Designing a minibinder for a DUF1330 protein

A leucine on a target helix sits at the heart of this site, flanked by hydrophobic and charged neighbours. The target is a DUF1330 domain-containing protein from Alteromonadales, and the binder is a helical design of 94 residues. All structures and effects on binding described here come from computer prediction, not from experiments.

Target sequence: MKCYVITNYSVDQNKLDEYLEYTKKATEITTKFGGRLLVASQENQVVEGHPENIIAVIEFDSKEQAQMWYTSEEYTAIKDLRTKVTIAGWLIFSDEFKL

Starting binder: GIEEQARRILEKIIEQYGLDEEDKEILRKYADFLLDNQDFIEENSEIKSYKKLFADIVKLFKKKYGVKLSKRIRKIFFRYLITFLIILAIAANQ

Backbone model:
């Protein structure tokens, strides 16, 4: 059963270069752990509500694989690069809806 | 692909800033310039600071198009360069 890591956040526009460093490292680590980046958008059409501007969706083959990625030494070593520049937002794991 | 993502984000940035037609055209030329020099930008992003890379890109752009850039447009140029590099980093790992 696949698992989706869904993020919605905004970053300090004066620290976009620091965010880029996170992104370069994070994409390598995500791929290493079998994550597939399905959505990565900094500009989204807001139909209703007040989301932050960045949406990312990463597909993993299982929740266990997503947890291995998130708690890995590799990802843990760079997580602060993202959280240090983040103004607001959240990250969740959501299971595939499959009957 | 990279070109479609880069152009889509550029147009959203243009809408966000409420630019006049002259500045919109400068930004569209800038996106074209980055796409045309993608290999140079990728290679130099691995060996230069982003501020140094940006300064080099602006120098080359101004030389090619013979334009002066306001402080506001330079700020947009830098943000777009970082966004472009994010797109390239994602593409390199697909």
């Amino acid at each position: 059963m696949k698992c989706y890591v869904i993020t919605n956040y905004s970053v300090d526009q004066n620290k976009l270069d620091e965010y880029l460093e996170y992104t370069k490292k994070a994409t390598e680590i995500t791929t290493k752990f079998g994550g597939r980046l399905l959505v990565a958008s900094q500009e989204n059409q807001v139909v209703e509500g007040h989301p932050e501007n960045i949406i990312a969706v990463i597909e993993f083959d299982s929740k266990e694989q997503a947890q291995m990625w998130y708690t890995s030494e590799e990802y843990t070593a760079i997580k602060d690069l993202r959280t240090k520049v983040t103004i607001a937002g959240w990250l969740i794991f959501s299971d595939e809806f499959k009957l | 692909g990279i070109e479609e993502q880069a152009r889509r984000i550029l147009e959203k940035i243009i809408e966000q800033y409420g630019l006049d037609e002259e500045d919109k055209e400068i930004l569209r030329k800038y996106a074209d310039f980055l796409l045309d020099n993608q290999d140079f930008i990728e290679e130099n992003s691995e060996i230069k600071s982003y501020k140094k890379l940006f300064a080099d890109i602006v120098k080359l752009f101004k030389k090619k198009y013979g334009v002066k850039l306001s402080k506001r447009i330079r700020k947009i140029f830098f943000r777009y360069l970082i966004t472009f590099l994010i797109i390239l980093a994602i593409a390199a790992n697909q």

The binder's Tyr50 touches target Asp17 and Leu20 and hydrogen-bonds to Glu21 and Lys24. On binder helix 4, Arg79 meets target Gln13 and Leu16, while Ile86 meets Tyr19 and Leu20. What do Tyr50→Lys, Arg79→Tyr and Ile86→Gln do together? The variant ranks far worse than the start. It has no reliable bound structure, but lost hydrophobic cover around target Leu20 is a plausible cause.

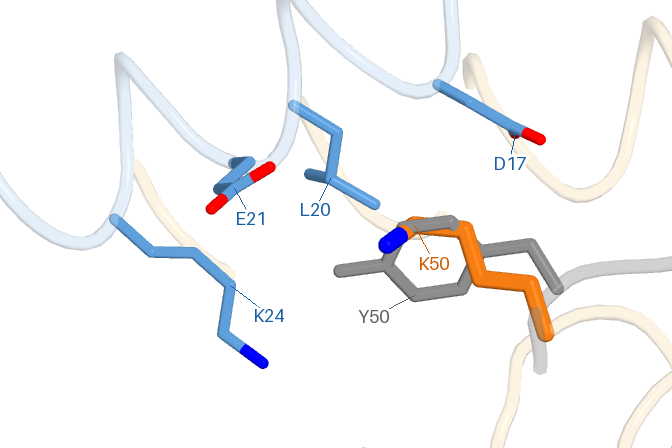
Tyr50→Lys, with the old side chain gray, the new one orange, and target Asp17, Leu20, Glu21 and Lys24 blue. Dashes in these pictures mark polar contacts in a single prediction; the text goes by what most predictions agree on, which may be fewer bonds.

What about Tyr50→Met and Ile86→Met at those same contacts, plus Ser45→Val, where the serine only grazes target Lys24? This variant underperforms the start in silico. Its placement is uncertain, though the result hints that hydrophobicity alone is insufficient.

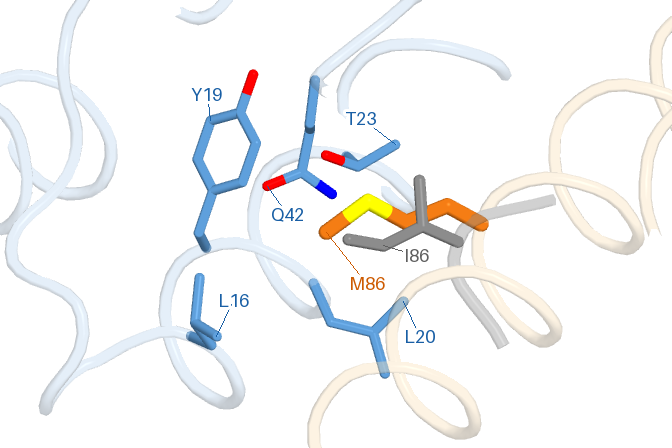
Ile86→Met among target Leu16, Tyr19, Leu20, Thr23 and Gln42.

How does Ile86→Leu fare alone, beside target Tyr19 and Leu20? The predicted effect is negative relative to the start, and no dependable contacts emerge. Leucine matches isoleucine in size but branches farther from the backbone, so shape probably matters here.

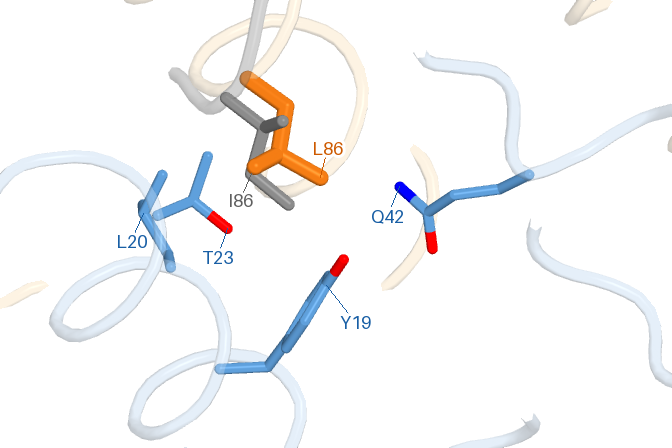
Ile86→Leu beside target Tyr19, Leu20, Thr23 and Gln42.

The binder's Ile90 rests against target Thr23, Leu37 and Ala40. What follows from Ile90→Arg? By the model, this variant is less likely to bind than the start. Its binding geometry is unresolved, but a long, charged side chain presumably suits this largely nonpolar patch poorly.

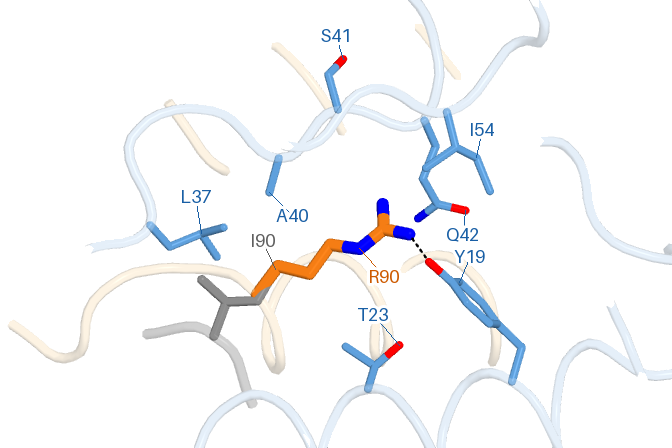
Ile90→Arg near target Thr23, Leu37 and Ala40.

And if Ile86→Asn is the only swap, again facing target Tyr19 and Leu20? The variant is predicted to bind far more weakly than the start. The model cannot place it reliably; a short amide likely sacrifices both the shape and the oily surface of isoleucine.

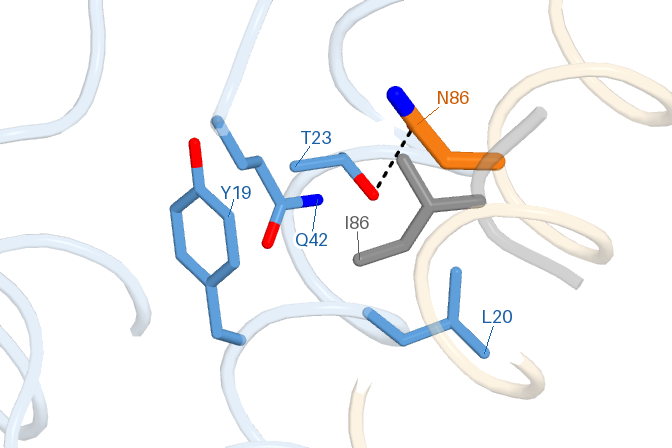
Ile86→Asn beside target Tyr19, Leu20, Thr23 and Gln42.

On binder helix 1, Lys12 leans against Glu43 in a target loop. What does Lys12→Thr do? It outperforms the start in silico and gives the best design so far. Thr12 touches target Glu43 and Asn44, the binder's Ile9 and Ile13 reach Glu43, and its Gln16 hydrogen-bonds to the Asn44 backbone, although Ile82 leaves target Asp17. The shorter side chain may let the helix settle closer to the loop.

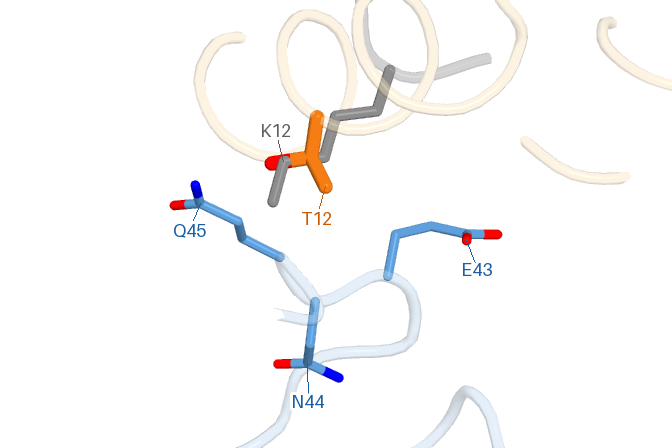
Lys12→Thr beside target Glu43, Asn44 and Gln45.

With Thr12 kept, binder Arg79 touches target Leu16, hydrogen-bonds to Gln13 and forms a salt bridge with Glu43, while Ile86 meets target Tyr19, Thr23 and Gln42. How do Arg79→Asn and Ile86→Tyr fare? The variant ranks far worse than the best design so far, with no trustworthy complex. Lost charge pairing or crowding by the ring could be responsible.

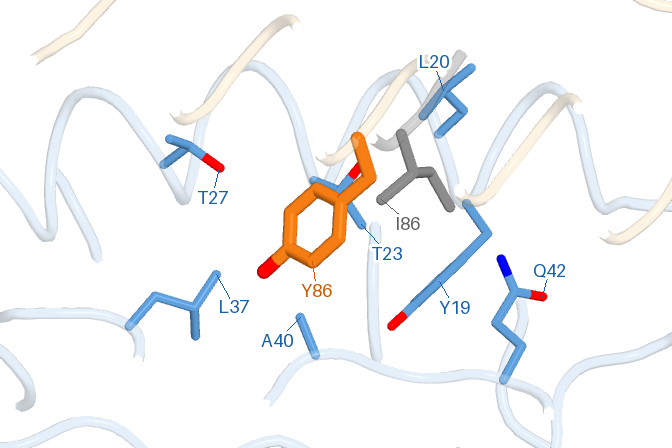
Ile86→Tyr among target Tyr19, Leu20, Thr23 and Gln42.

Binder Ala89 touches target Lys24, and binder Asn93 touches Thr27 and Glu28. What comes of Ala89→Gln with Asn93→His? The predicted effect is about neutral, and neither swap is kept. Gln89 hydrogen-bonds to target Thr23 and the backbone of Leu20 and Lys24, and His93 adds contact with Thr31. Binder Tyr50, however, loses its hydrogen bonds to Glu21 and Lys24, perhaps cancelling the gains.

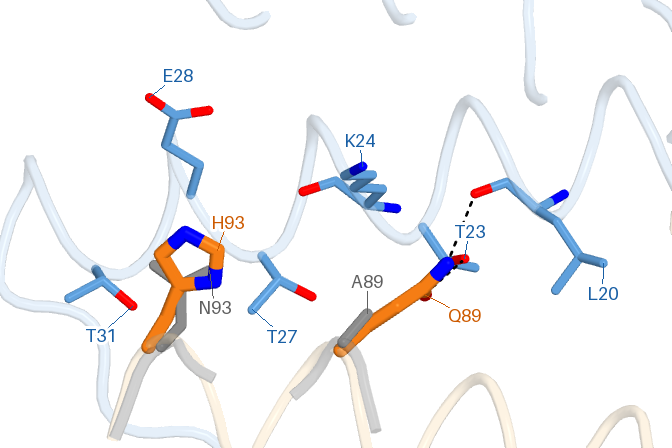
Ala89→Gln and Asn93→His along target Leu20, Thr23, Lys24, Thr27, Glu28 and Thr31.

In the binder, Ile13 contacts target Glu43, Glu15 has no lasting partner, and Ile82 covers target Leu16 and Leu20. Where do Ile13→Arg, Glu15→Arg and Ile82→Thr lead? The variant ranks about level with the best design so far, which stays. Arg13 forms a salt bridge with Glu43, but Thr82 only brushes the leucines, and binder Ile9 and Thr12 leave the loop. The new charge pair may merely offset lost packing.

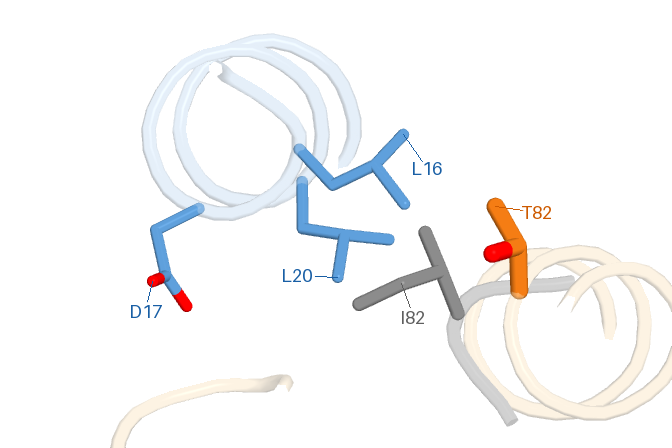
Ile82→Thr beside target Leu16, Asp17 and Leu20.

What if Ile13→Val, facing target Glu43, is paired with Ala89→Leu, facing target Lys24? Binding is predicted to be weaker. Both positions keep their partners and binder Thr83 gains a hydrogen bond to Gln42, but Tyr50 loses target Glu21 and Ile86 loses target Tyr19. The pair may shift the binder, though neither swap can be blamed separately.

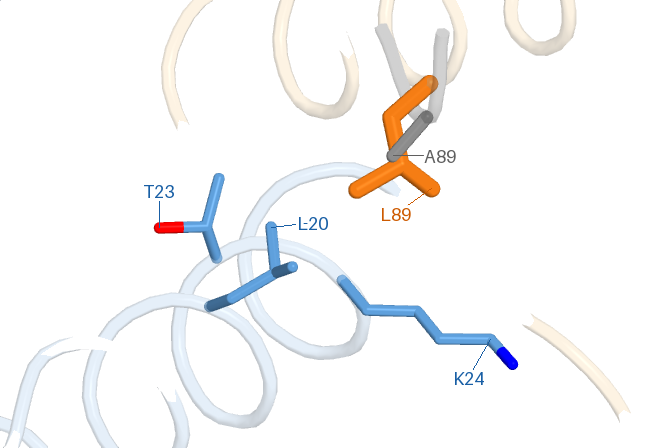
Ala89→Leu beside target Leu20, Thr23 and Lys24.

Binder Gln16 bonds to the target's Asn44 backbone, Arg79 pairs with target Glu43, and Asn93 lies against target Thr27 and Glu28. How do Gln16→Leu, Arg79→Trp and Asn93→Glu change things? The combination underperforms the best design so far in silico. The new leucine touches target Gln45 without the hydrogen bond, the tryptophan meets Gln13, Gln42 and Glu43 without the salt bridge, and the glutamate sits near the like-charged Glu28. Any of these could contribute.

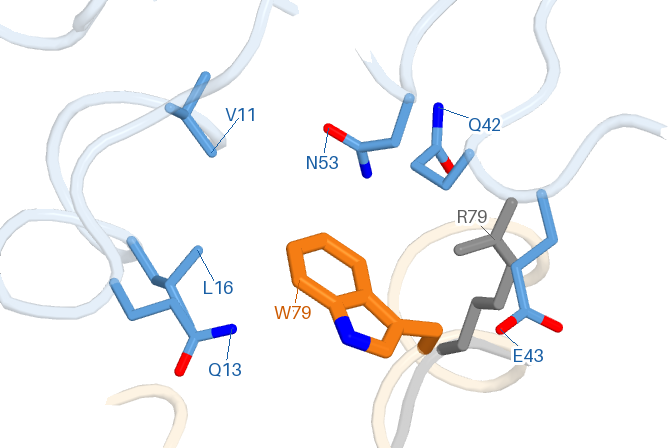
Arg79→Trp, with the old binder laid onto the new pose, near target Gln13, Leu16, Gln42 and Glu43.

Binder Ala6 makes no consistent target contact, and Ile9 touches target Glu43. What is the effect of Ala6→Val with Ile9→Gln? The prediction is positive, and both join Thr12 in the best design so far. Gln9 hydrogen-bonds to the backbone of target Gln42 and Glu43, while Val6 still has no regular partner. An amide anchoring the loop seems the likelier explanation, though valine could act indirectly.

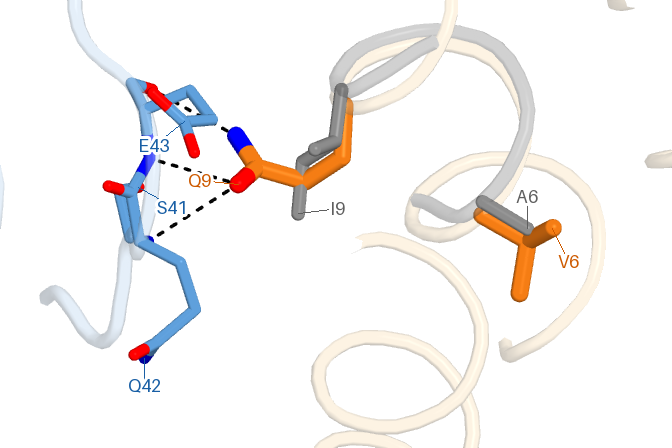
Ile9→Gln and Ala6→Val, with target Ser41, Gln42 and Glu43.

In this design, binder Ile86 still lies against target Tyr19, Thr23 and Gln42. What does Ile86→Val do? The variant ranks worse. Valine retains only Gln42, and binder Tyr50 shifts away from target Leu20 and Glu21. Valine branches like isoleucine but is shorter, so, taken with the leucine result, the position appears to need both reach and shape.

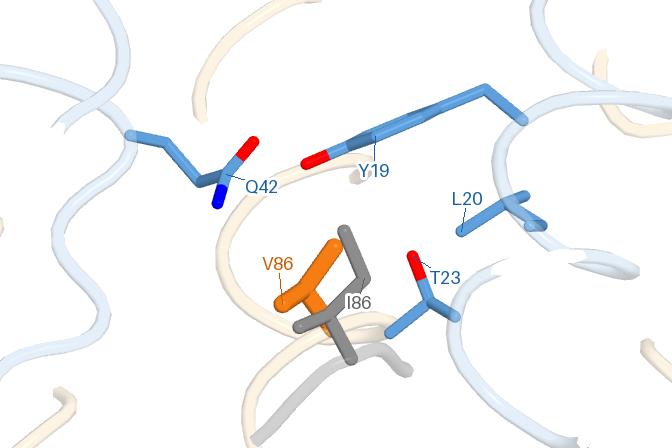
Ile86→Val beside target Tyr19, Leu20, Thr23 and Gln42.

Binder Arg79 still links target Gln13, Leu16 and Glu43. What happens with Arg79→His alone? The model finds binding less likely. Histidine touches Leu16 but makes neither the hydrogen bond nor the salt bridge, probably because it is shorter and mostly uncharged.

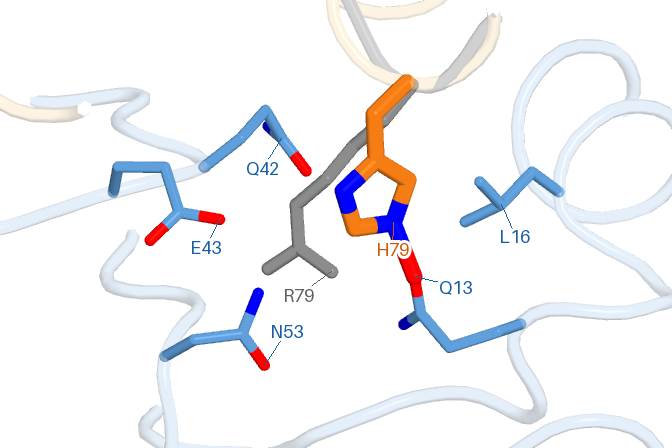
Arg79→His near target Gln13, Leu16 and Glu43.

Binder Gln9 holds the target loop's backbone, whereas the binder's Glu15 and Asn44 lack stable target contacts. How do Gln9→Ser, Glu15→Ile and Asn44→Gln fare? Their predicted effect is negative. Ile15 reaches target Gln45, but Ser9 and Gln44 have no steady partner, and Ala89 loses target Lys24. Serine is plausibly too short to keep the backbone bonds.

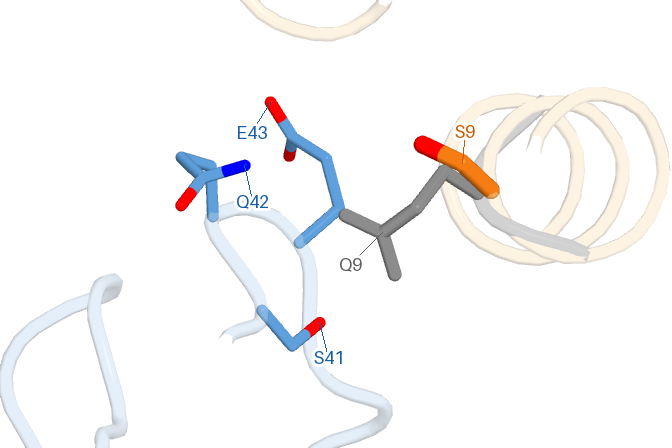
Gln9→Ser beside target Ser41, Gln42 and Glu43.

Binder Gln16 now only skims target Glu43, Thr83 touches target Gln42, and Ala89 touches target Lys24. What do Gln16→Lys, Thr83→Ala and Ala89→Ile bring? The variant ranks far better than the best design so far, and all three swaps are kept. Lys16 forms a salt bridge with Glu43, Ala83 retains Gln42, and Ile89 spans target Thr23 and Lys24. Binder Glu15 gains a hydrogen bond to Gln45, while Tyr50 trades packing against Asp17 and Leu20, and its Glu21 bond, for target Leu16. Charge pairing and fuller packing may both help, but their shares are unknown, and the earlier glutamine and leucine variants suggest that bulk at position 89 is no guarantee.

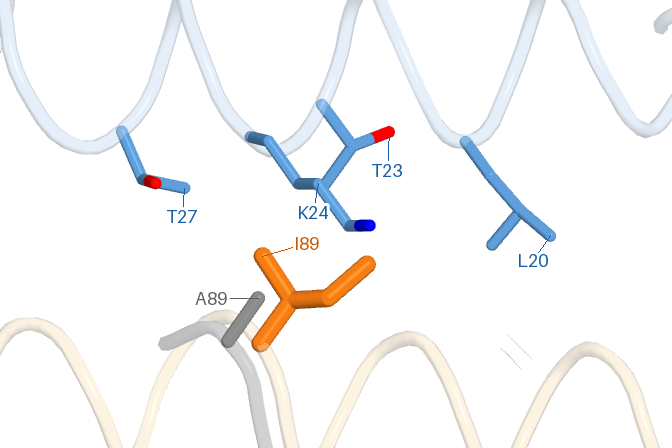
Ala89→Ile beside target Leu20, Thr23, Lys24 and Thr27.

This variant is the best overall and is predicted to bind far more tightly than the start, with a confidently modelled interface. It carries Ala6→Val, Ile9→Gln, Lys12→Thr, Gln16→Lys, Thr83→Ala and Ala89→Ile.

Final binder: GIEEQVRRQLETIIEKYGLDEEDKEILRKYADFLLDNQDFIEENSEIKSYKKLFADIVKLFKKKYGVKLSKRIRKIFFRYLIAFLIILIIAANQ

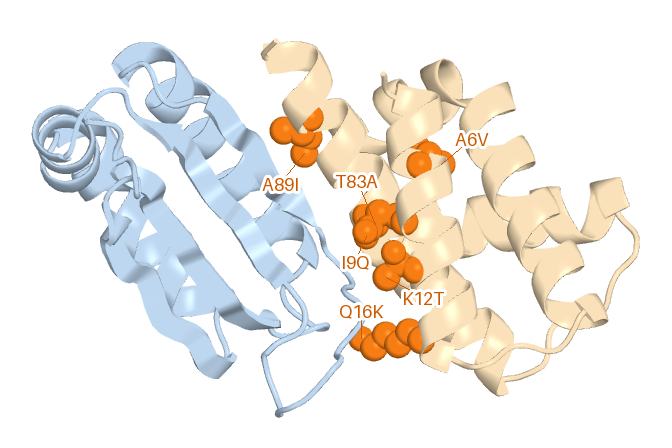
The final complex, with the target pale blue, the binder pale orange, and side chains that differ from the start as orange spheres.

Against this target, the predictions favor a hydrophobic face on binder helix 4, where Ile82, Leu85, Ile86, Ile89 and Ile90 cover target Leu16, Tyr19, Leu20, Thr23, Lys24 and Leu37. Position 86 prefers isoleucine even to its close relatives. At the target loop from Gln42 to Gln45, they favor a mostly polar grip from the binder: an amide at position 9 that reaches the backbone, a compact threonine at 12, and long, positive side chains at 16 and 79 to pair with target Glu43. They argue against reshaping position 86 or making it polar, putting arginine at 90, and giving up Arg79. More tentatively, since those swaps come in combinations, they discourage shortening Gln9 or placing an acid at 93 beside target Glu28.